Interviewer: The target is a leucine-rich repeat-containing N-terminal plant-type domain-containing protein from Mesangiospermae.

Target sequence: MTMRGAKAALCFMAFLWSWTYGNGLLSPKGVNFEVQALMDIKESLVDPHGVLDNWDDDSVDPCSWTMVTCSPESLVIGLGTPSQSLSGTLSPSIGNLTNLQIVLLQNNNITGAIPRDIERLSKLHTLDISNNFFTGEFPPLLAT

Starting minibinder: QSPLDMIPPMDTEEELEEGEKELEAILRERGYSERRSDLSLVRLEWRYSQRVGLPFKKIIILNQ

Here is the predicted structure of the unmutated complex.
Amino acid sequence: MTMRGAKAALCFMAFLWSWTYGNGLLSPKGVNFEVQALMDIKESLVDPHGVLDNWDDDSVDPCSWTMVTCSPESLVIGLGTPSQSLSGTLSPSIGNLTNLQIVLLQNNNITGAIPRDIERLSKLHTLDISNNFFTGEFPPLLAT
Amino acid sequence: QSPLDMIPPMDTEEELEEGEKELEAILRERGYSERRSDLSLVRLEWRYSQRVGLPFKKIIILNQ
């Protein structure tokens, strides 16, 4: 491939682009795996106030998104959407955010089950789901 | 806009990640306890809220 320097530069830029995506966190859609998990969460919620409107699956990482807190390595460690009148359900994809340390969803209108996938969050130490409409079984293996 | 800041465990300041300092601040500002919740009581309160149709009220602090 000795195409002129323009094609070599294009291939090099494509390589650099691949190298810079999301600290190596890829999802099946070719985006940051945590971005995809959060987009799944957004799609399961109903957001009448538009607080999740800047959540976009084209983002390299979710660290500038409303209600998302990241570590210095751009890993999602906090998710907080308190008192936003969110309804709908909580996606099982929350269990894919394996670096979560806090989840603050209190004072919303979220329904359905607490996904058992939350049991996979081994770093989670603060969970506030109070004042919602969650139903079903409390996750039996949480904190074990 | 008030996202959430956080409190990590008490090690030296230089060993704490900046994001964990944000989480530490969120918890401190909102008065969250570092003492682990009694999960037996959490599950009992959960069953009660389901039986009577009232919102679940407890904040859950896990052991790390």

All structures and outcomes discussed here are a model's predictions, plausible but not confirmed by measurement. What does Q1G/I59K do to the binder?

Designer: It becomes more likely to bind, by the model, so this variant is the parent for further substitutions. Position 1 has no stable contact either way. Loop residue K59 lies against target D128, as isoleucine did. The opposite charges may help, though neither substitution is tested alone.

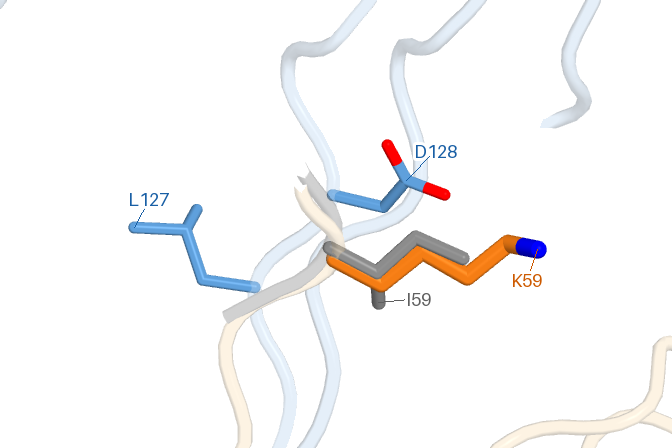
I59K beside target L127 and D128, with the old side chain gray, the new one orange and target residues blue. In every panel, a dashed line is a polar contact in that particular model; the discussion ignores those that don't recur across predictions.

Interviewer: What about L54K/P55K?

Designer: Binding is predicted to be far less likely, and the parent stays. In its loop, L54 has no steady partner and P55 only grazes target N131. Those sparse contacts don't explain why the variant cannot be placed reliably.

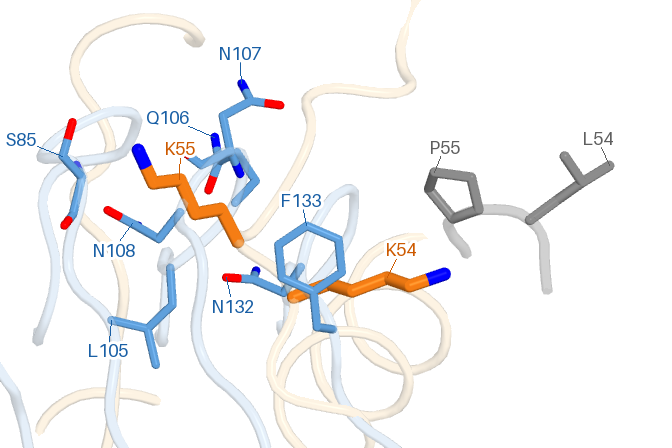
L54K/P55K laid onto the parent's pose, near target residues including N107, N108, N132 and F133.

Interviewer: And R36E/S37I/P55K?

Designer: The model finds this more likely to bind, making it the new parent. In the second helix, position 36 gives up a faint contact with target A143, and 37 still has none. K55 now rests against target N131 and F133. The pose also shifts: binder W46 meets target T135, while L23 and L27 leave target I102. Lysine's longer reach may contribute, but it isn't isolated.

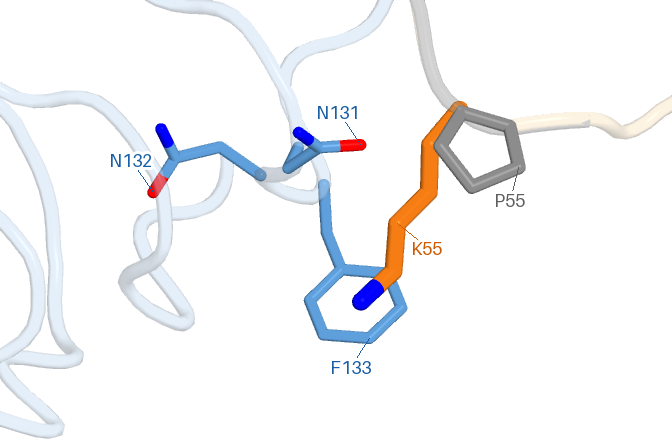
P55K with target N131, N132 and F133.

Interviewer: How does L39D/W46Y/K55R fare?

Designer: It is far less likely to bind, by the model, and is dropped. With no dependable pose, I can only infer why. The parent's W46, in the second helix, sits among target I114, F134, T135 and F138, and tyrosine offers less surface. D39 puts a charge near the target's nonpolar L142, and R55 could disturb the contact with target F133.

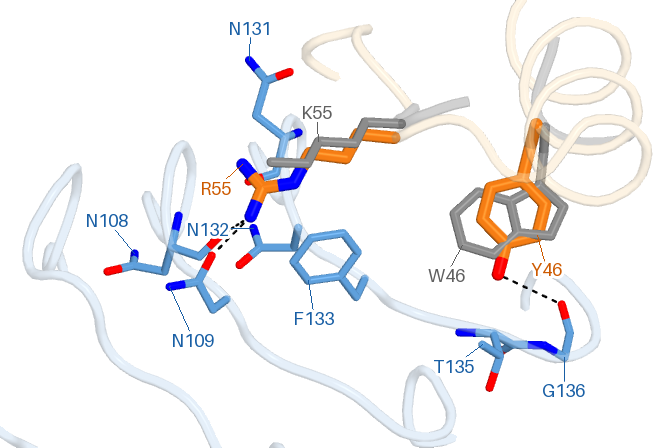
W46Y/K55R with target residues including N131, F133, T135 and G136.

Interviewer: What happens with K55R/F56H/L62R?

Designer: The predicted chance of binding falls sharply, with no settled pose, so we keep the parent. Its loop residue L62 nestles against target L124, H125, L142 and A143, a largely nonpolar patch that probably suits arginine poorly. The other substitutions, both beside target N131, could matter too.

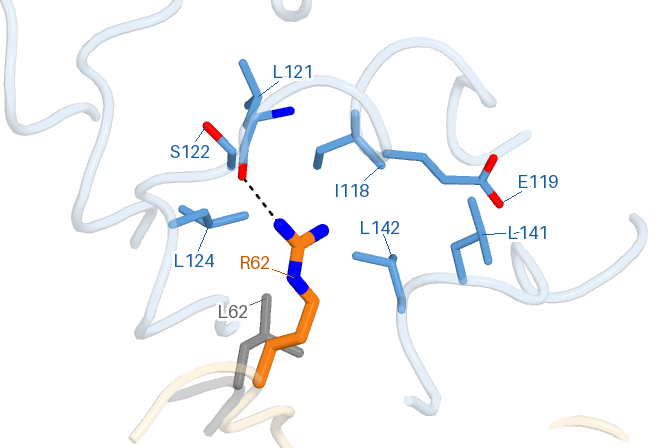
L62R with target residues including L121, L124, L141 and L142.

Interviewer: And R43V/F56L/L62V?

Designer: That is much less likely to bind in the model, which cannot place it with confidence. It isn't kept. In the parent's second helix, R43 lies along target F138 and P140 and hydrogen-bonds to the backbone of P139 and P140. Valine's side chain cannot make those bonds, and at 62 it has less reach than leucine. Either loss could contribute.

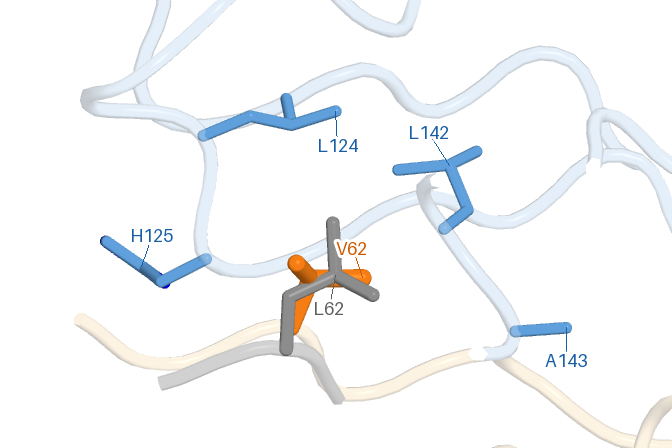
L62V with target L124, H125, L142 and A143.

Interviewer: What of R35L/K58Q/L62S?

Designer: By the model, binding is far less likely, and the parent stands. No reliable pose emerges. The parent's R35 hydrogen-bonds to the backbone of target A143, while K58 only skims target D128 and S130. Small, polar S62 might leave the nonpolar patch uncovered, though the effects can't be separated.

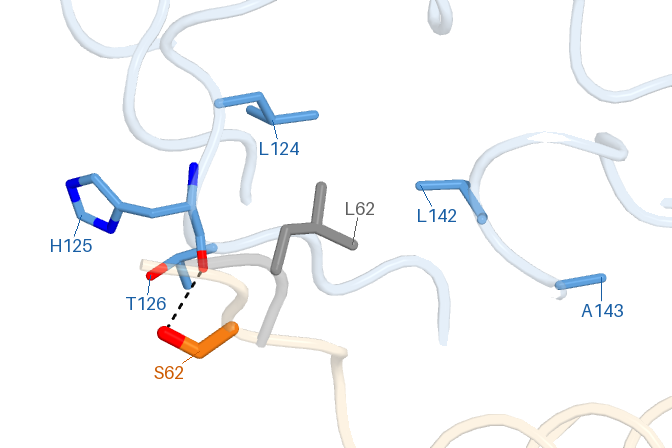
L62S with target L124, H125, T126, L142 and A143.

Interviewer: How about R35Q/I60M/L62E?

Designer: It comes out far less likely to bind and is set aside without a trustworthy predicted pose. The parent's I60 and L62 pair backbone to backbone with target L127 and H125, respectively, while their side chains cover nonpolar surface. Flexible methionine and charged glutamate may unsettle that arrangement.

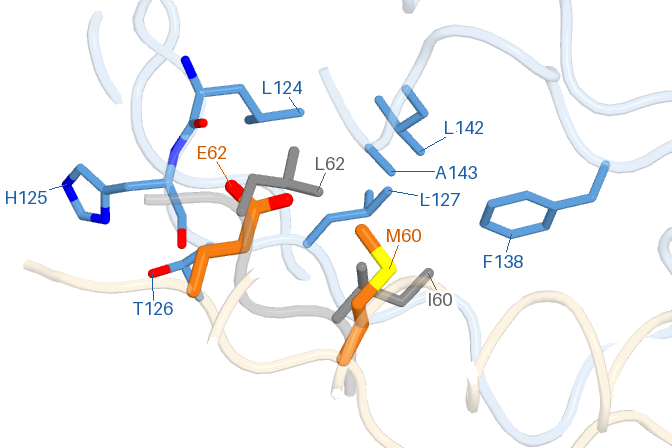
I60M/L62E with target residues including L124, H125, L127, F138 and L142.

Interviewer: What does G1Q/R35Q do?

Designer: It makes binding more likely, by the model, and is carried forward. Position 1 returns to glutamine, still without a partner. Q35 loses arginine's contacts with target A143, but the binder's terminal Q64 gains hydrogen bonds to the backbone of target L121 and L124 and leans on S122. That anchoring may outweigh the loss.

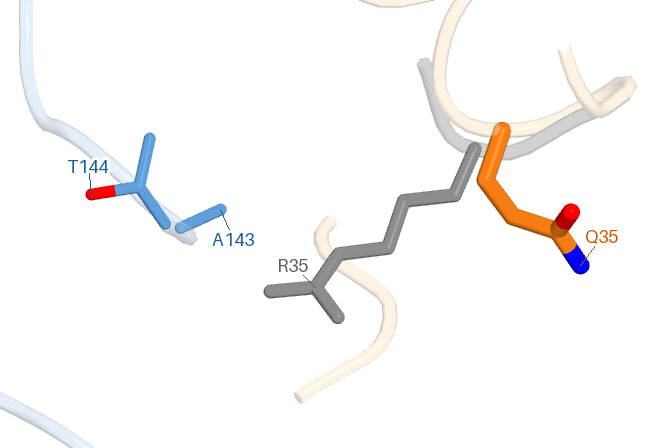
R35Q with target A143 and T144.

Interviewer: And L16F/S40T/L54K?

Designer: This variant is predicted to be more likely to bind and becomes the parent. The positions lie in the first helix, second helix and loop, and none steadily touches the target before or after. Binder K57 gains packing with target N131 and Q64 loses some with target L124, which hardly explains the gain. Both K54 and K55 are now present, so their earlier failure apparently depended on the surrounding sequence.

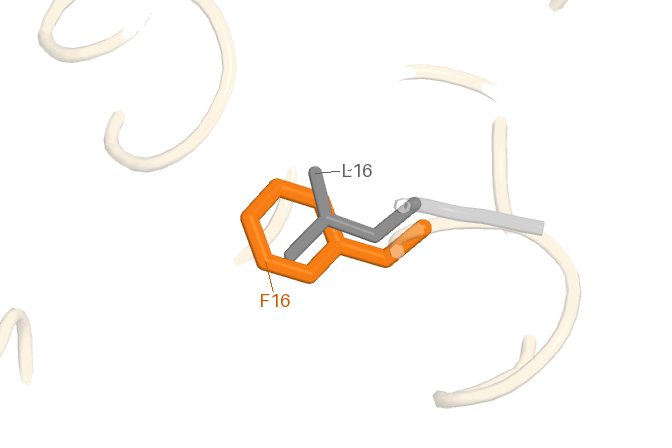
L16F, with no target residue close enough to draw.

Interviewer: What about D38H?

Designer: The model rates it more likely to bind, and it takes over as parent. Neither residue at this second-helix position makes a lasting target contact, so the contacts offer no explanation.

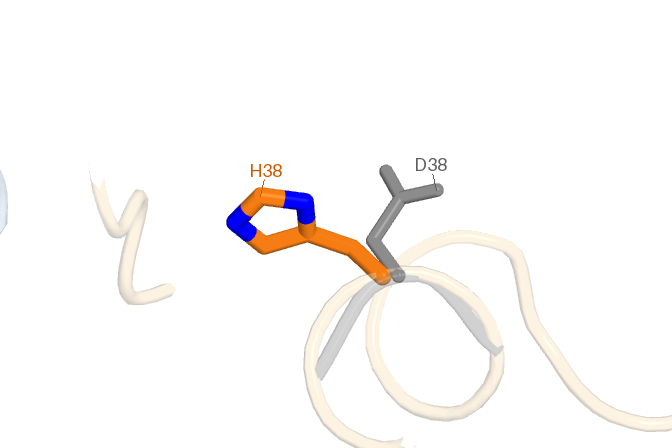
D38H, with no target residue near enough to show.

Interviewer: How does L39F/I61L compare?

Designer: It is less likely to bind, by the model, so the parent remains. L39 only brushed target L142 and A143, whereas F39 presses against both and F138. Position 61 stays at the fringe of target H125 and T126. Meanwhile, binder Q64 loses its bond to target L121 and its contact with S122. The added bulk may come at the tail's expense.

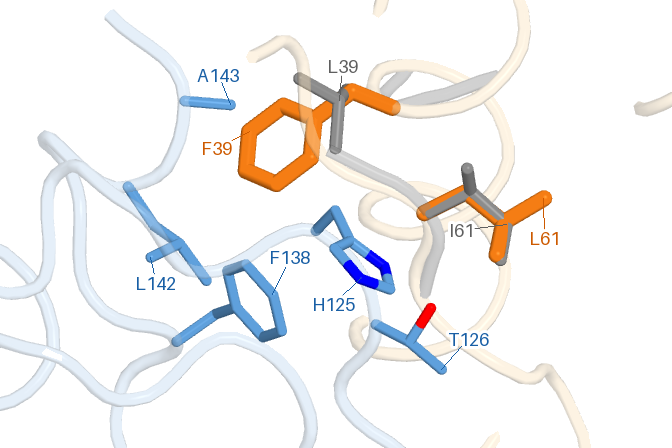
L39F/I61L with target H125, T126, F138, L142 and A143.

Interviewer: And W46F/Q50L?

Designer: Binding becomes far less likely in the prediction, and neither substitution is kept. Both helix positions retain their packing partners. However, F46 lacks tryptophan's hydrogen bond to the backbone of target G136, and L50 lacks glutamine's bonds to the backbone of target F134 and G136. This target loop seems to need polar partners as well as nonpolar cover.

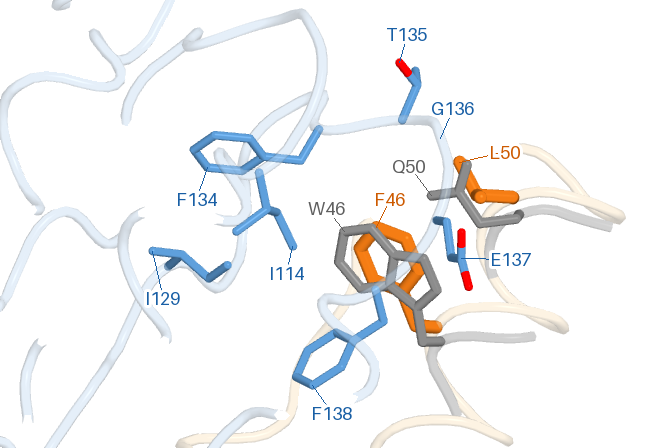
W46F/Q50L with target residues including I114, F134, T135, G136 and F138.

Interviewer: What does W46Y do alone?

Designer: Tyrosine leaves the design less likely to bind, by the model, so tryptophan stays. Y46 hydrogen-bonds to the backbone of target T135 and G136 and still meets I114 and F138, but no longer packs against F134 or T135. Binder Q64 also loses its bond to target L121. Tryptophan's broader ring probably fits better.

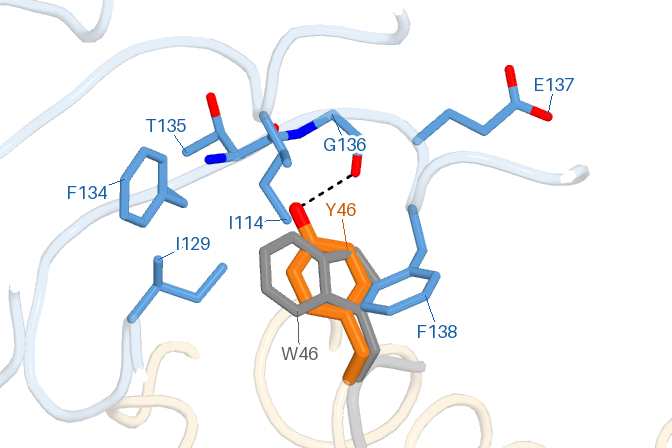
W46Y with target residues including I114, F134, T135, G136 and F138.

Interviewer: And L62Q?

Designer: The modelled likelihood of binding drops, and we retain leucine. Q62 merely grazes target H125, losing the backbone pairing there and the packing with L124 and L142. Binder Q64 lets go of target L121 and S122. This suggests that leucine holds the tail in place, consistent with the earlier variants at 62.

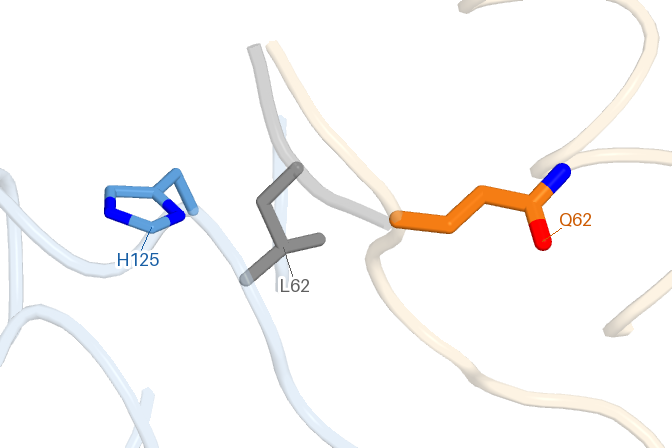
L62Q beside target H125, with the old binder laid onto the new pose.

Interviewer: What happens with R43G/K55M?

Designer: It is much less likely to bind, by the model, and is discarded. M55 keeps lysine's contacts with target N131 and F133. G43 loses all of arginine's hold on target F138, P139 and P140, only brushing L142, and binder Q64 loses its anchoring too. Removing arginine is the likelier cause, though it isn't tested alone.

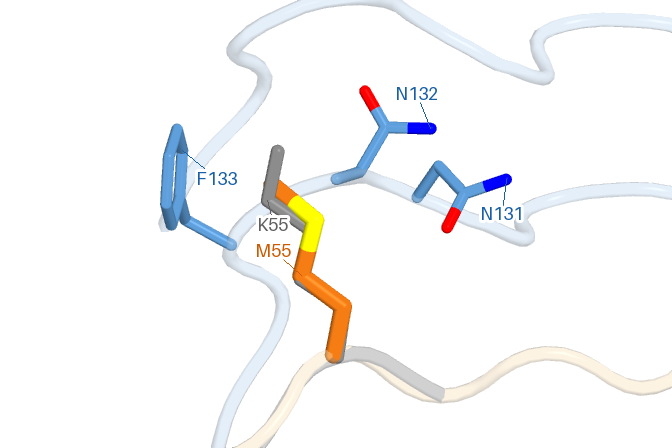
K55M with target N131, N132 and F133.

Interviewer: Which design is best overall?

Designer: The parent established by D38H, predicted to be far more likely to bind than the start. It carries L16F/R35Q/R36E/S37I/D38H/S40T/L54K/P55K/I59K.

Final sequence: QSPLDMIPPMDTEEEFEEGEKELEAILRERGYSEQEIHLTLVRLEWRYSQRVGKKFKKKIILNQ

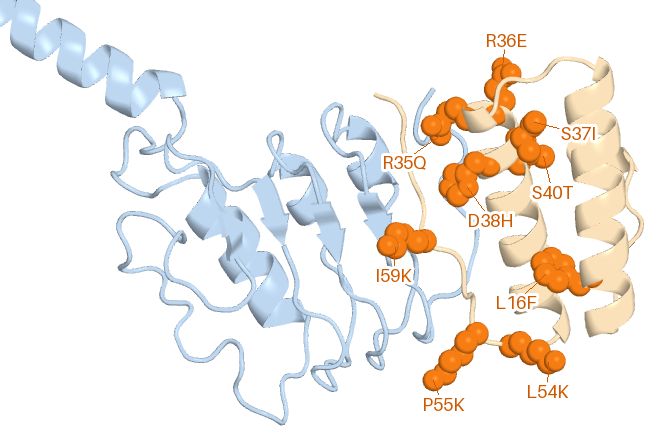
The final complex, with the target pale blue, the binder pale orange and side chains that differ from the start as orange spheres.

Interviewer: What does this target want from a binder?

Designer: The predictions favor nonpolar packing combined with hydrogen bonds to the target's backbone. On the binder's second helix, that means nonpolar V42 against target F138, long, hydrogen-bonding R43 at target P139 and P140, and broad, aromatic W46 with polar Q50 at the target loop around G136.

In the binder's tail, they favor hydrophobic I60 and L62 paired along target L127 and H125, with Q64 bonding to the backbone beyond. Binder F56 and K57 hold target N131. K55 by target F133 and K59 by target D128 accompany gains, though neither earns sole credit.

The predictions argue against replacing L62 with something smaller, polar or charged, shrinking W46, or stripping the hydrogen-bonding groups from positions 43, 46 and 50, although much of that evidence comes from combined substitutions.